Researcher: The target is a FeoA family protein from Methanolacinia, and the binder is a nanobody.
Target sequence: MFLTELSQSERGRITMIPGWGRARQDLALRGLSEGCTVKMISAGCGPVVVEVKGITLAIGRRMAGRIRVLRIDS
Starting nanobody, numbered sequentially along the chain: QVQLVESGGGLVQAGGSLRLACIASGRPISDYYVAWFRQAPGKEREFVAAIEEDGDSTYYGESVKGRFTISRDNAKNTVYLQMNRLKPEDTAVYFCAAVDPDLAVLNLPGLYPFWGQGTQVTVSS
The structures and effects discussed here are what a structure prediction model expects, and real binding may differ.

Researcher: Start with V105T. Val105 sits in CDR3, the nanobody's third variable loop. What does the substitution do?

Modeller: It ranks far worse than the starting design, which stays the incumbent. Val105 lies against Leu57, Ile59 and Met63 of the target, a greasy patch. With Thr105 the model no longer settles on a confident placement, so there are no new contacts to read. Threonine is close to valine in size but carries a hydroxyl, and that added polarity probably suits this patch poorly.

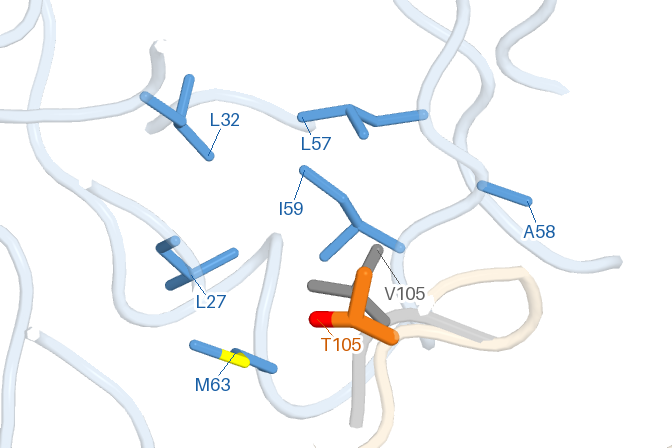
V105T, with the old side chain in gray, the new one in orange and target residues including Leu57, Ile59 and Met63 in blue. These views use one predicted model apiece and draw its polar contacts as dashes; only those that persist from model to model count as bonds in the text.

Researcher: Further along CDR3, Leu111 touches the target's Ala23 and Leu27. What happens with L111F?

Modeller: It is predicted to be neutral: the variant ranks about level with the incumbent, which is kept. Phe111 still rests on Leu27, but it trades Ala23 for Asp26. Elsewhere, the binder's Asp102 loses its salt bridge with Arg66 of the target. Both side chains are hydrophobic, which may be why the exchange costs so little.

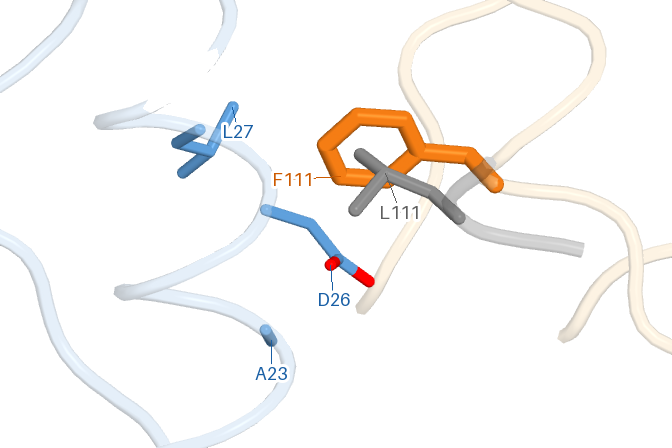
L111F beside the target's Ala23, Asp26 and Leu27.

Researcher: Next is A104G, also in CDR3. Ala104 forms a backbone-to-backbone hydrogen bond with the target's Gly60. Does removing its methyl group matter?

Modeller: The modelled interaction gets stronger, and A104G becomes the new incumbent. Gly104 keeps the hydrogen bond with Gly60. The changes appear around it: the side chain of Tyr33 in CDR1 now hydrogen-bonds to the backbone of Arg62, and that of Glu52 in CDR2 does the same with the backbone of Arg61. Val105 gives up Ile59 in exchange. A smaller residue here may simply leave its neighbours more room to settle.

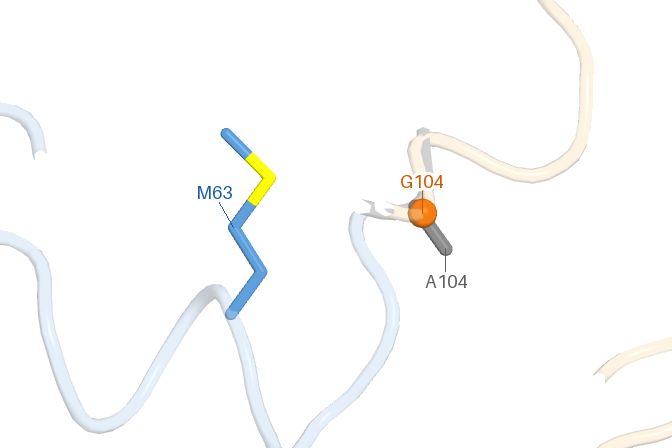
A104G, drawn with Met63 of the target.

Researcher: Asn107 is in CDR3 too. Its side chain hydrogen-bonds to the backbone of the target's Thr56 and Ala58, and it lies against Leu57. What if it turns hydrophobic, as in N107L?

Modeller: That variant underperforms in silico by a wide margin, and the incumbent stands. The model gives no confident placement for Leu107. Leucine is similar in size to asparagine, but its side chain cannot hydrogen-bond, so the two bonds to the target backbone have no replacement. That loss is the likely reason.

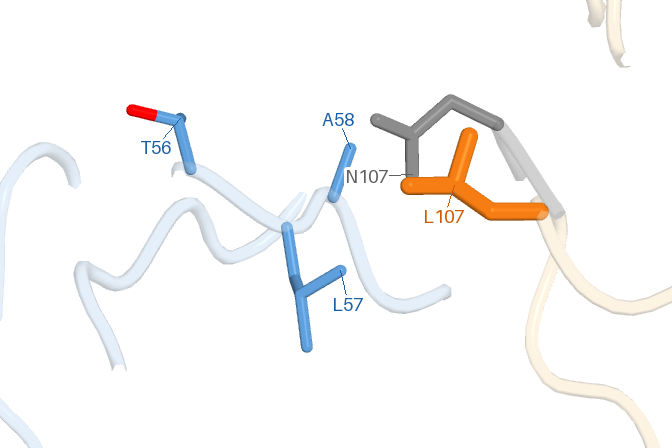
N107L next to the target's Thr56, Leu57 and Ala58.

Researcher: Now three CDR3 substitutions together: V105I + L108Q + L111N. In the incumbent, Val105 touches Leu57 and Met63, Leu108 touches Arg30 and Leu57, and Leu111 touches Ala23, Asp26 and Leu27.

Modeller: Predicted binding is far weaker, so nothing is carried forward. None of the three new side chains is placed with confidence. Two of the substitutions put polar amides where leucines had been packing, a plausible cause. The variant cannot say how much each one contributes, or whether Ile105 is harmful at all.

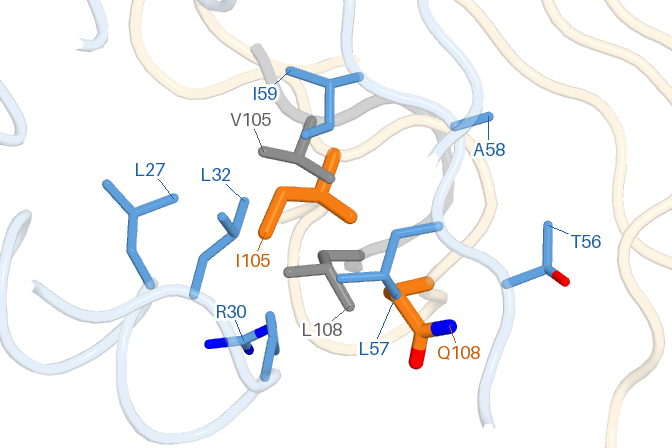
V105I and L108Q, with target residues including Arg30, Leu57 and Ala58.

Researcher: Another triple: Y59D + L103F + L108V. Tyr59, in CDR2, covers the target's Val49 and Ala58. Leu103, in CDR3, only grazes Met63.

Modeller: This one ranks far worse, and the incumbent holds. Asp59 loses Val49 and keeps only a slight touch on Ala58. Phe103 makes light contact with Ala23 and Met63. Val108 stays on Arg30 but no longer reaches Leu57. Asn107 does gain contact with Ala58, without rescuing the design. Swapping a large aromatic ring for a small charged group at 59 probably hurts, though the three effects cannot be separated.

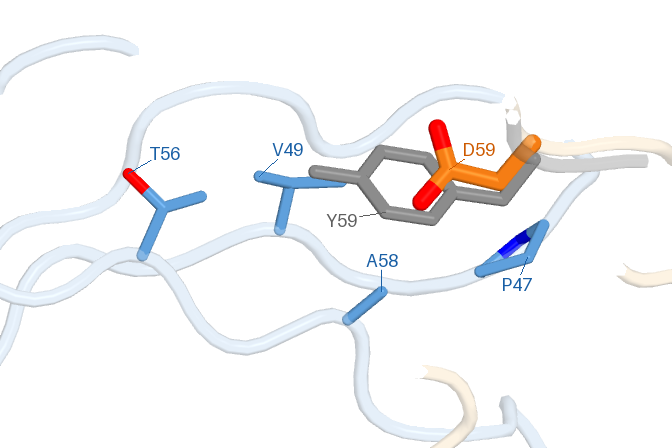
Y59D, facing the target's Pro47, Val49, Thr56 and Ala58.

Researcher: What about keeping a ring at position 59? The variant is Y59H + L103F + L111E.

Modeller: It too is predicted to be strongly deleterious, and the incumbent remains. His59 does pack, on Pro47 and Ala58, though it loses Val49. Phe103 now lies on Ala23. Leu106 gains Gly60 and Asn107 gains Ala58. The clearest problem is Glu111: it gives up leucine's packing and ends near Asp26 of the target, which also carries a negative charge. Repulsion there is a reasonable suspect, but the other two substitutions are not cleared.

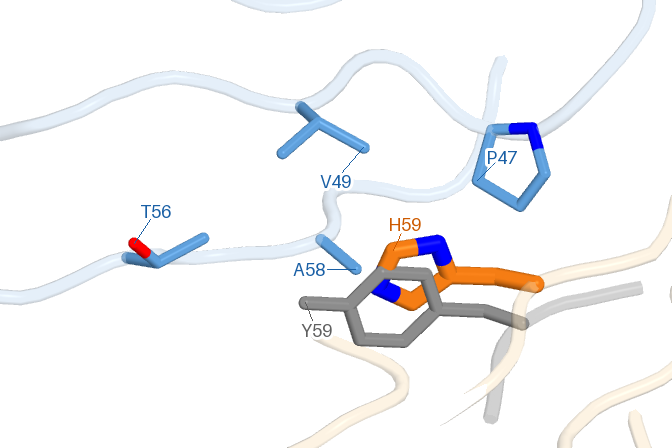
Y59H, with Pro47, Val49, Thr56 and Ala58 of the target.

Researcher: Take a single substitution in CDR2, E53Y. Glu53 forms a salt bridge with the target's Arg62.

Modeller: E53Y ranks worse, so Glu53 stays for now. Tyr53 still lies against Arg62, but the contact is packing rather than a pairing of opposite charges. The neighbouring Glu52 also loses its hydrogen bond to the backbone of Arg61. In this version of the nanobody, the lost charge pairing looks like the likeliest cost.

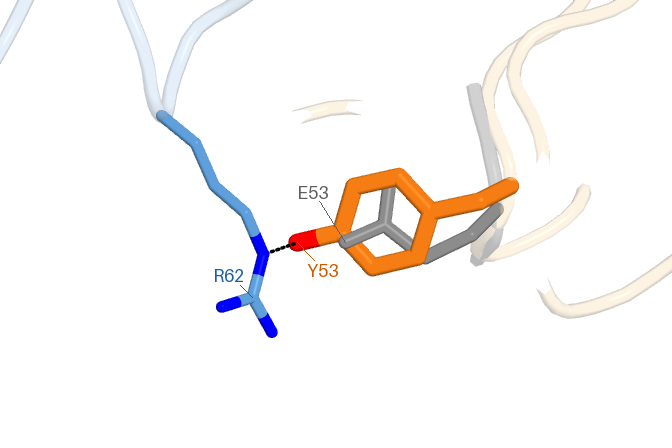
E53Y at the target's Arg62.

Researcher: The next variant changes both neighbouring glutamates and a CDR3 proline: E52D + E53S + P101M. Glu52 packs on Arg61 and hydrogen-bonds to its backbone, Glu53 pairs with Arg62, and Pro101 packs on Arg62.

Modeller: The modelled interaction gets much weaker, and the incumbent is unchanged. Asp52 and Ser53 hold no steady contact with the target. Met101 still packs on Arg62, so that contact survives. Tyr33 loses its hydrogen bond to the backbone of Arg62. Aspartate keeps the charge of glutamate but is shorter, and serine has no charge at all, so weaker engagement of the arginines is a fair inference. The variant does not show which substitution matters most.

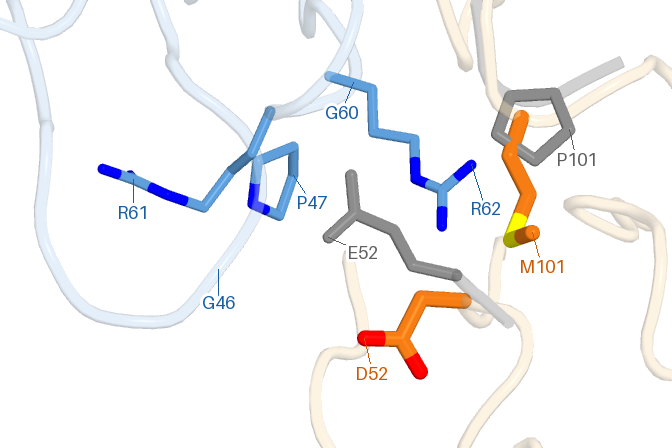
E52D and P101M, near the target's Gly46, Pro47, Gly60, Arg61 and Arg62.

Researcher: Staying in CDR2, consider E52Y + S57L + Y59I. Ser57 only brushes Cys45, Gly46 and Pro47, while Tyr59 covers Val49 and Ala58.

Modeller: Again a far worse ranking, with no change of incumbent. The model has no confident placement for any of the three new residues. The variant removes a negative charge beside Arg61 and an aromatic ring at 59, and either loss could contribute. With three substitutions and no dependable contacts, the cause stays open.

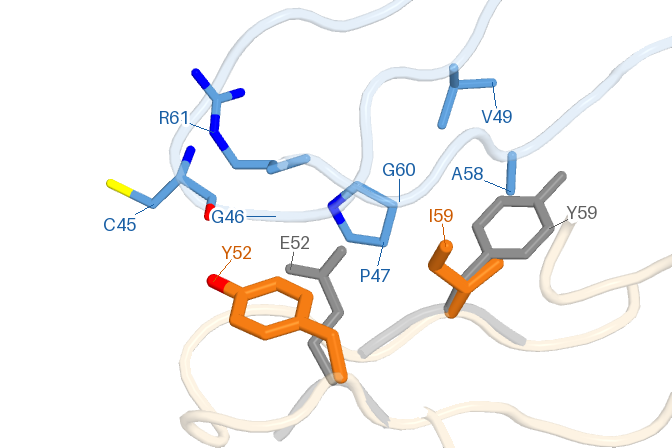
E52Y and Y59I laid onto the earlier design's pose, with target residues including Pro47, Val49, Ala58 and Arg61.

Researcher: Leu106, in the middle of CDR3, packs on the target's Pro47 and shares a backbone-to-backbone hydrogen bond with Ala58. Would a bigger hydrophobic residue work, as in L106W?

Modeller: In silico it falls far behind the incumbent, which is retained. Trp106 has no confident placement. Tryptophan is also hydrophobic, so the trouble is more likely its bulk: the space that takes a leucine may not take a large double ring.

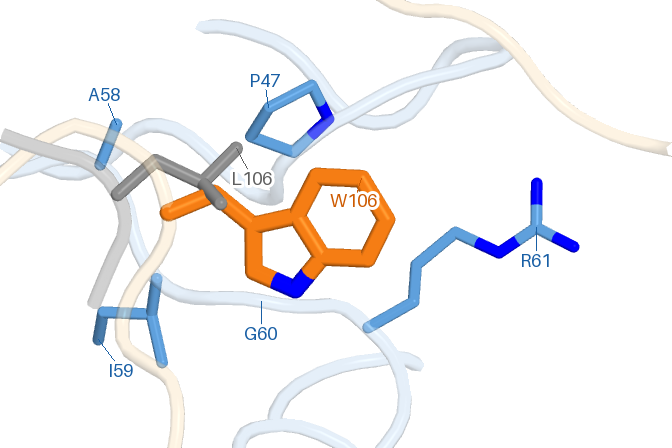
L106W, with target residues including Pro47, Ala58 and Gly60.

Researcher: Return to Asn107, this time with a side chain that can still hydrogen-bond: N107R.

Modeller: Predicted binding is far weaker here too, and the incumbent keeps Asn107. Arg107 is not placed with confidence. Since arginine can form hydrogen bonds, that ability alone does not seem to be enough. Its greater length and positive charge probably make it a poor stand-in for a compact, neutral amide.

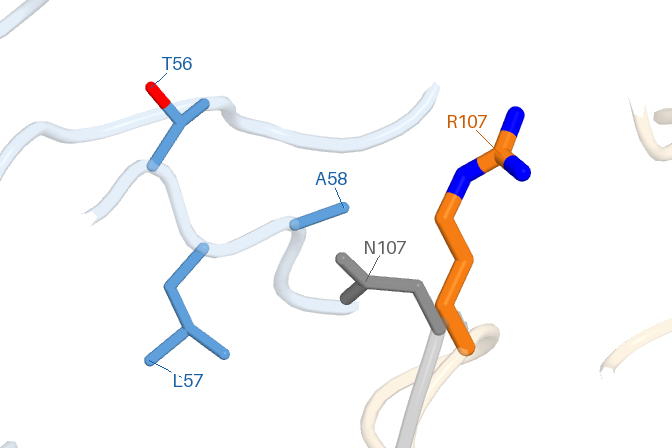
N107R beside the target's Thr56, Leu57 and Ala58.

Researcher: In CDR1, Tyr33 packs on Gly60 and its side chain hydrogen-bonds to the backbone of Arg61 and Arg62. What does Y33N do?

Modeller: It outperforms the incumbent in silico and takes its place. The contacts do not explain why. Asn33 has no steady contact with the target, so the packing and both hydrogen bonds are gone. The only listed gain is that Glu52 now also packs on Gly60. Perhaps the smaller side chain gives Glu52 more space, but that is a tentative reading.

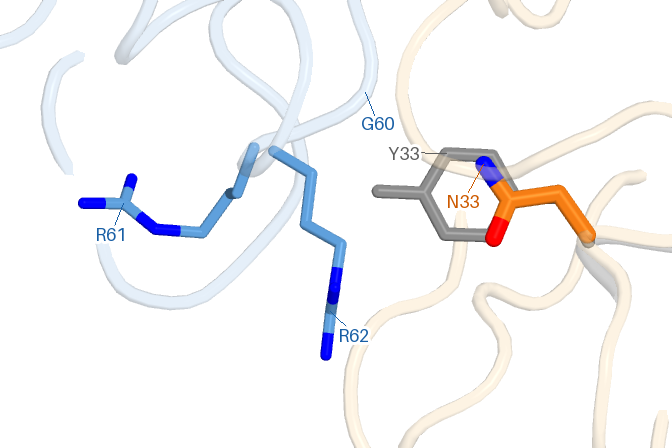
Y33N near the target's Gly60, Arg61 and Arg62.

Researcher: Now V105P + L108I. Val105 currently touches Leu27, Leu57, Ile59 and Met63, and Leu108 touches Arg30 and Leu57.

Modeller: The pair is predicted to be strongly deleterious, so the incumbent stays. Pro105 keeps Leu27 and Leu57 but loses Ile59 and Met63. Ile108 holds the same two contacts as leucine did. Nearby, Gly104 loses its backbone hydrogen bond with Gly60 and Leu111 loses Ala23, while Glu52 gains Pro47. Most of the visible losses lie at or near 105, which makes proline the stronger suspect, but the pair does not prove it.

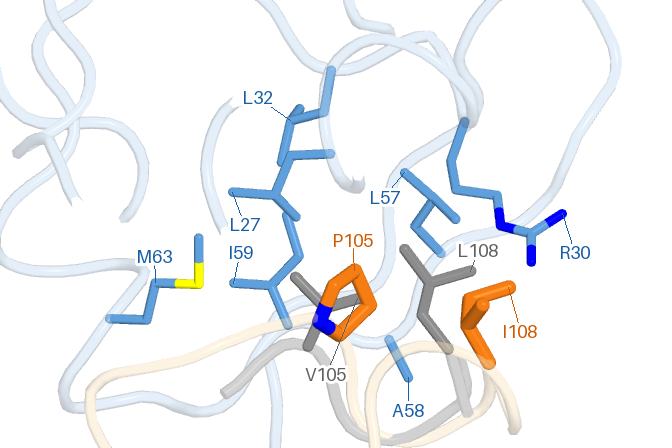
V105P and L108I, with target residues including Leu27, Arg30, Leu57 and Met63.

Researcher: The next variant joins CDR1 and CDR3: N33D + L111V. Asn33 has no steady contact, and Leu111 packs on Ala23, Asp26 and Leu27.

Modeller: It ranks better and becomes the incumbent. Asp33 still makes no steady contact, and Val111 packs on Leu27 alone, as expected of a smaller side chain. The one gain is a backbone-to-backbone hydrogen bond between Pro101 and the target's Met63. A negative charge at 33 may suit a surface rich in arginine, but no direct contact shows this, and the credit cannot be split between the two substitutions.

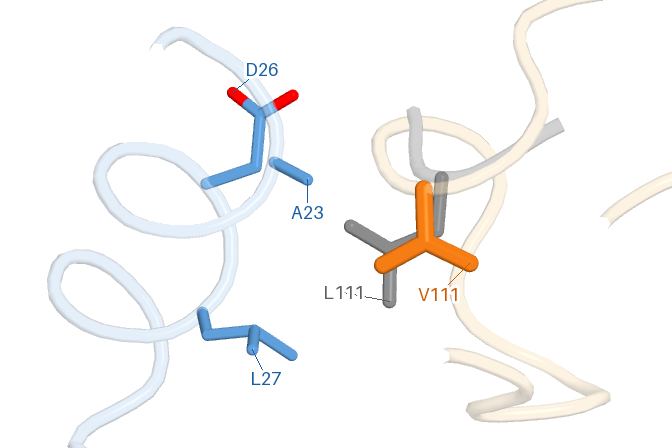
L111V against the target's Ala23, Asp26 and Leu27.

Researcher: E53Y comes back, now in company: E53Y + L103D + V105I. Leu103 only skims Pro18, Gly19 and Met63, and Val105 touches Leu27, Leu57 and Met63.

Modeller: The modelled interaction gets stronger, and this variant is the new incumbent. Tyr53 again packs on Arg62 in place of the salt bridge. Asp103 packs on Gly21 and Ala23, and its side chain hydrogen-bonds to the backbone of Arg22 and Ala23. Ile105 swaps Met63 for Ala23 while holding Leu27 and Leu57. The backbones of Gly110 and Val111 each gain a hydrogen bond to Arg22, Asn107 gains Ala58, and Val111 loses Leu27. The polar contacts of Asp103 are a likely help, since leucine's side chain could not make them. E53Y alone ranked worse in an earlier design, so its share here is uncertain.

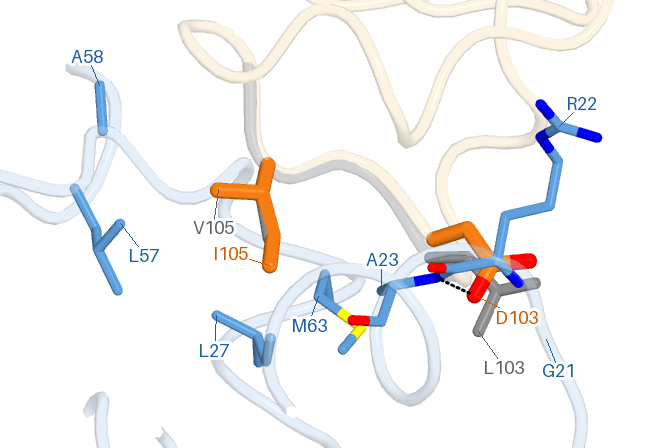
L103D and V105I, with target residues including Gly21, Arg22, Ala23 and Leu57.

Researcher: And L108I by itself, on this incumbent?

Modeller: It ranks worse, so Leu108 stays. Ile108 touches Arg30 and Leu57 just as leucine does, and the only listed loss is Asn107's contact with Ala58. The two side chains match in size and polarity, so the difference may lie in their shape. The contacts explain little more.

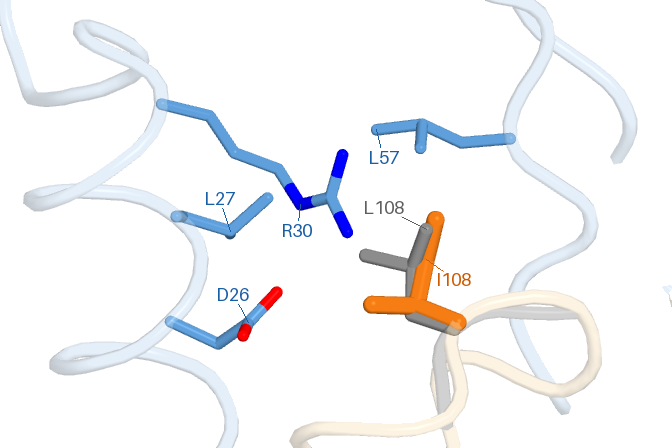
L108I, with the target's Asp26, Leu27, Arg30 and Leu57.

Researcher: Which design ranks best overall, and how does it compare with the start?

Modeller: The best is the variant that brought in E53Y + L103D + V105I, on top of the earlier gains. Relative to the start it carries Y33D, E53Y, L103D, A104G, V105I and L111V. It ranks far better than the starting design, and its predicted interface is confident.
Best design: QVQLVESGGGLVQAGGSLRLACIASGRPISDYDVAWFRQAPGKEREFVAAIEYDGDSTYYGESVKGRFTISRDNAKNTVYLQMNRLKPEDTAVYFCAAVDPDDGILNLPGVYPFWGQGTQVTVSS

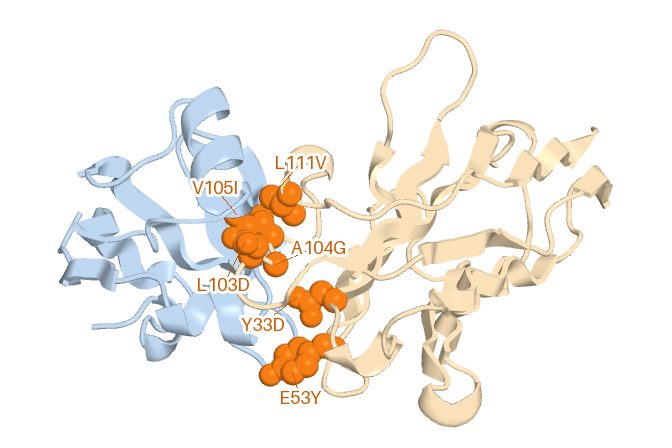
The whole complex, with the target in pale blue, the nanobody in pale orange and the side chains that differ from the start as orange spheres.

Researcher: So what does this target want from a binder?

Modeller: The predictions favor a CDR3 that lies along the target's Leu57 to Gly60 stretch and reaches Ala23 and Leu27. Position 107 wants asparagine: neither a hydrophobic leucine nor a long, charged arginine replaces it. Position 106 wants leucine, not the bulk of tryptophan. Position 105 wants an aliphatic side chain. Valine works, isoleucine is accepted in the best design, threonine fails alone, and proline fails in a pair. At 108, leucine is preferred even over isoleucine.

Position 104 favors glycine. Position 111 tolerates phenylalanine, and valine is part of a better-ranked pair, while asparagine and glutamate appear only in variants that fail. Aspartate at 103 looks useful for its hydrogen bonds to the backbone of Arg22 and Ala23, though it arrived with two other substitutions.

The target's Arg61, Arg62 and Arg66 favor acidic partners. In the best design, Glu52 pairs with Arg61, Asp54 also pairs with Arg61, and Asp102 pairs with Arg62 and Arg66. Position 53 is less settled: tyrosine ranks worse alone but sits in the best design. Tyr59 is worth keeping over Val49 and Ala58, since aspartate, histidine and isoleucine there all belong to failing combinations, though none was tested alone. Position 33 does not need its tyrosine, even though that residue makes contacts.

Avoid, then, polar groups in the greasy patch around Leu57, oversized side chains at 106, and negative charge close to Asp26.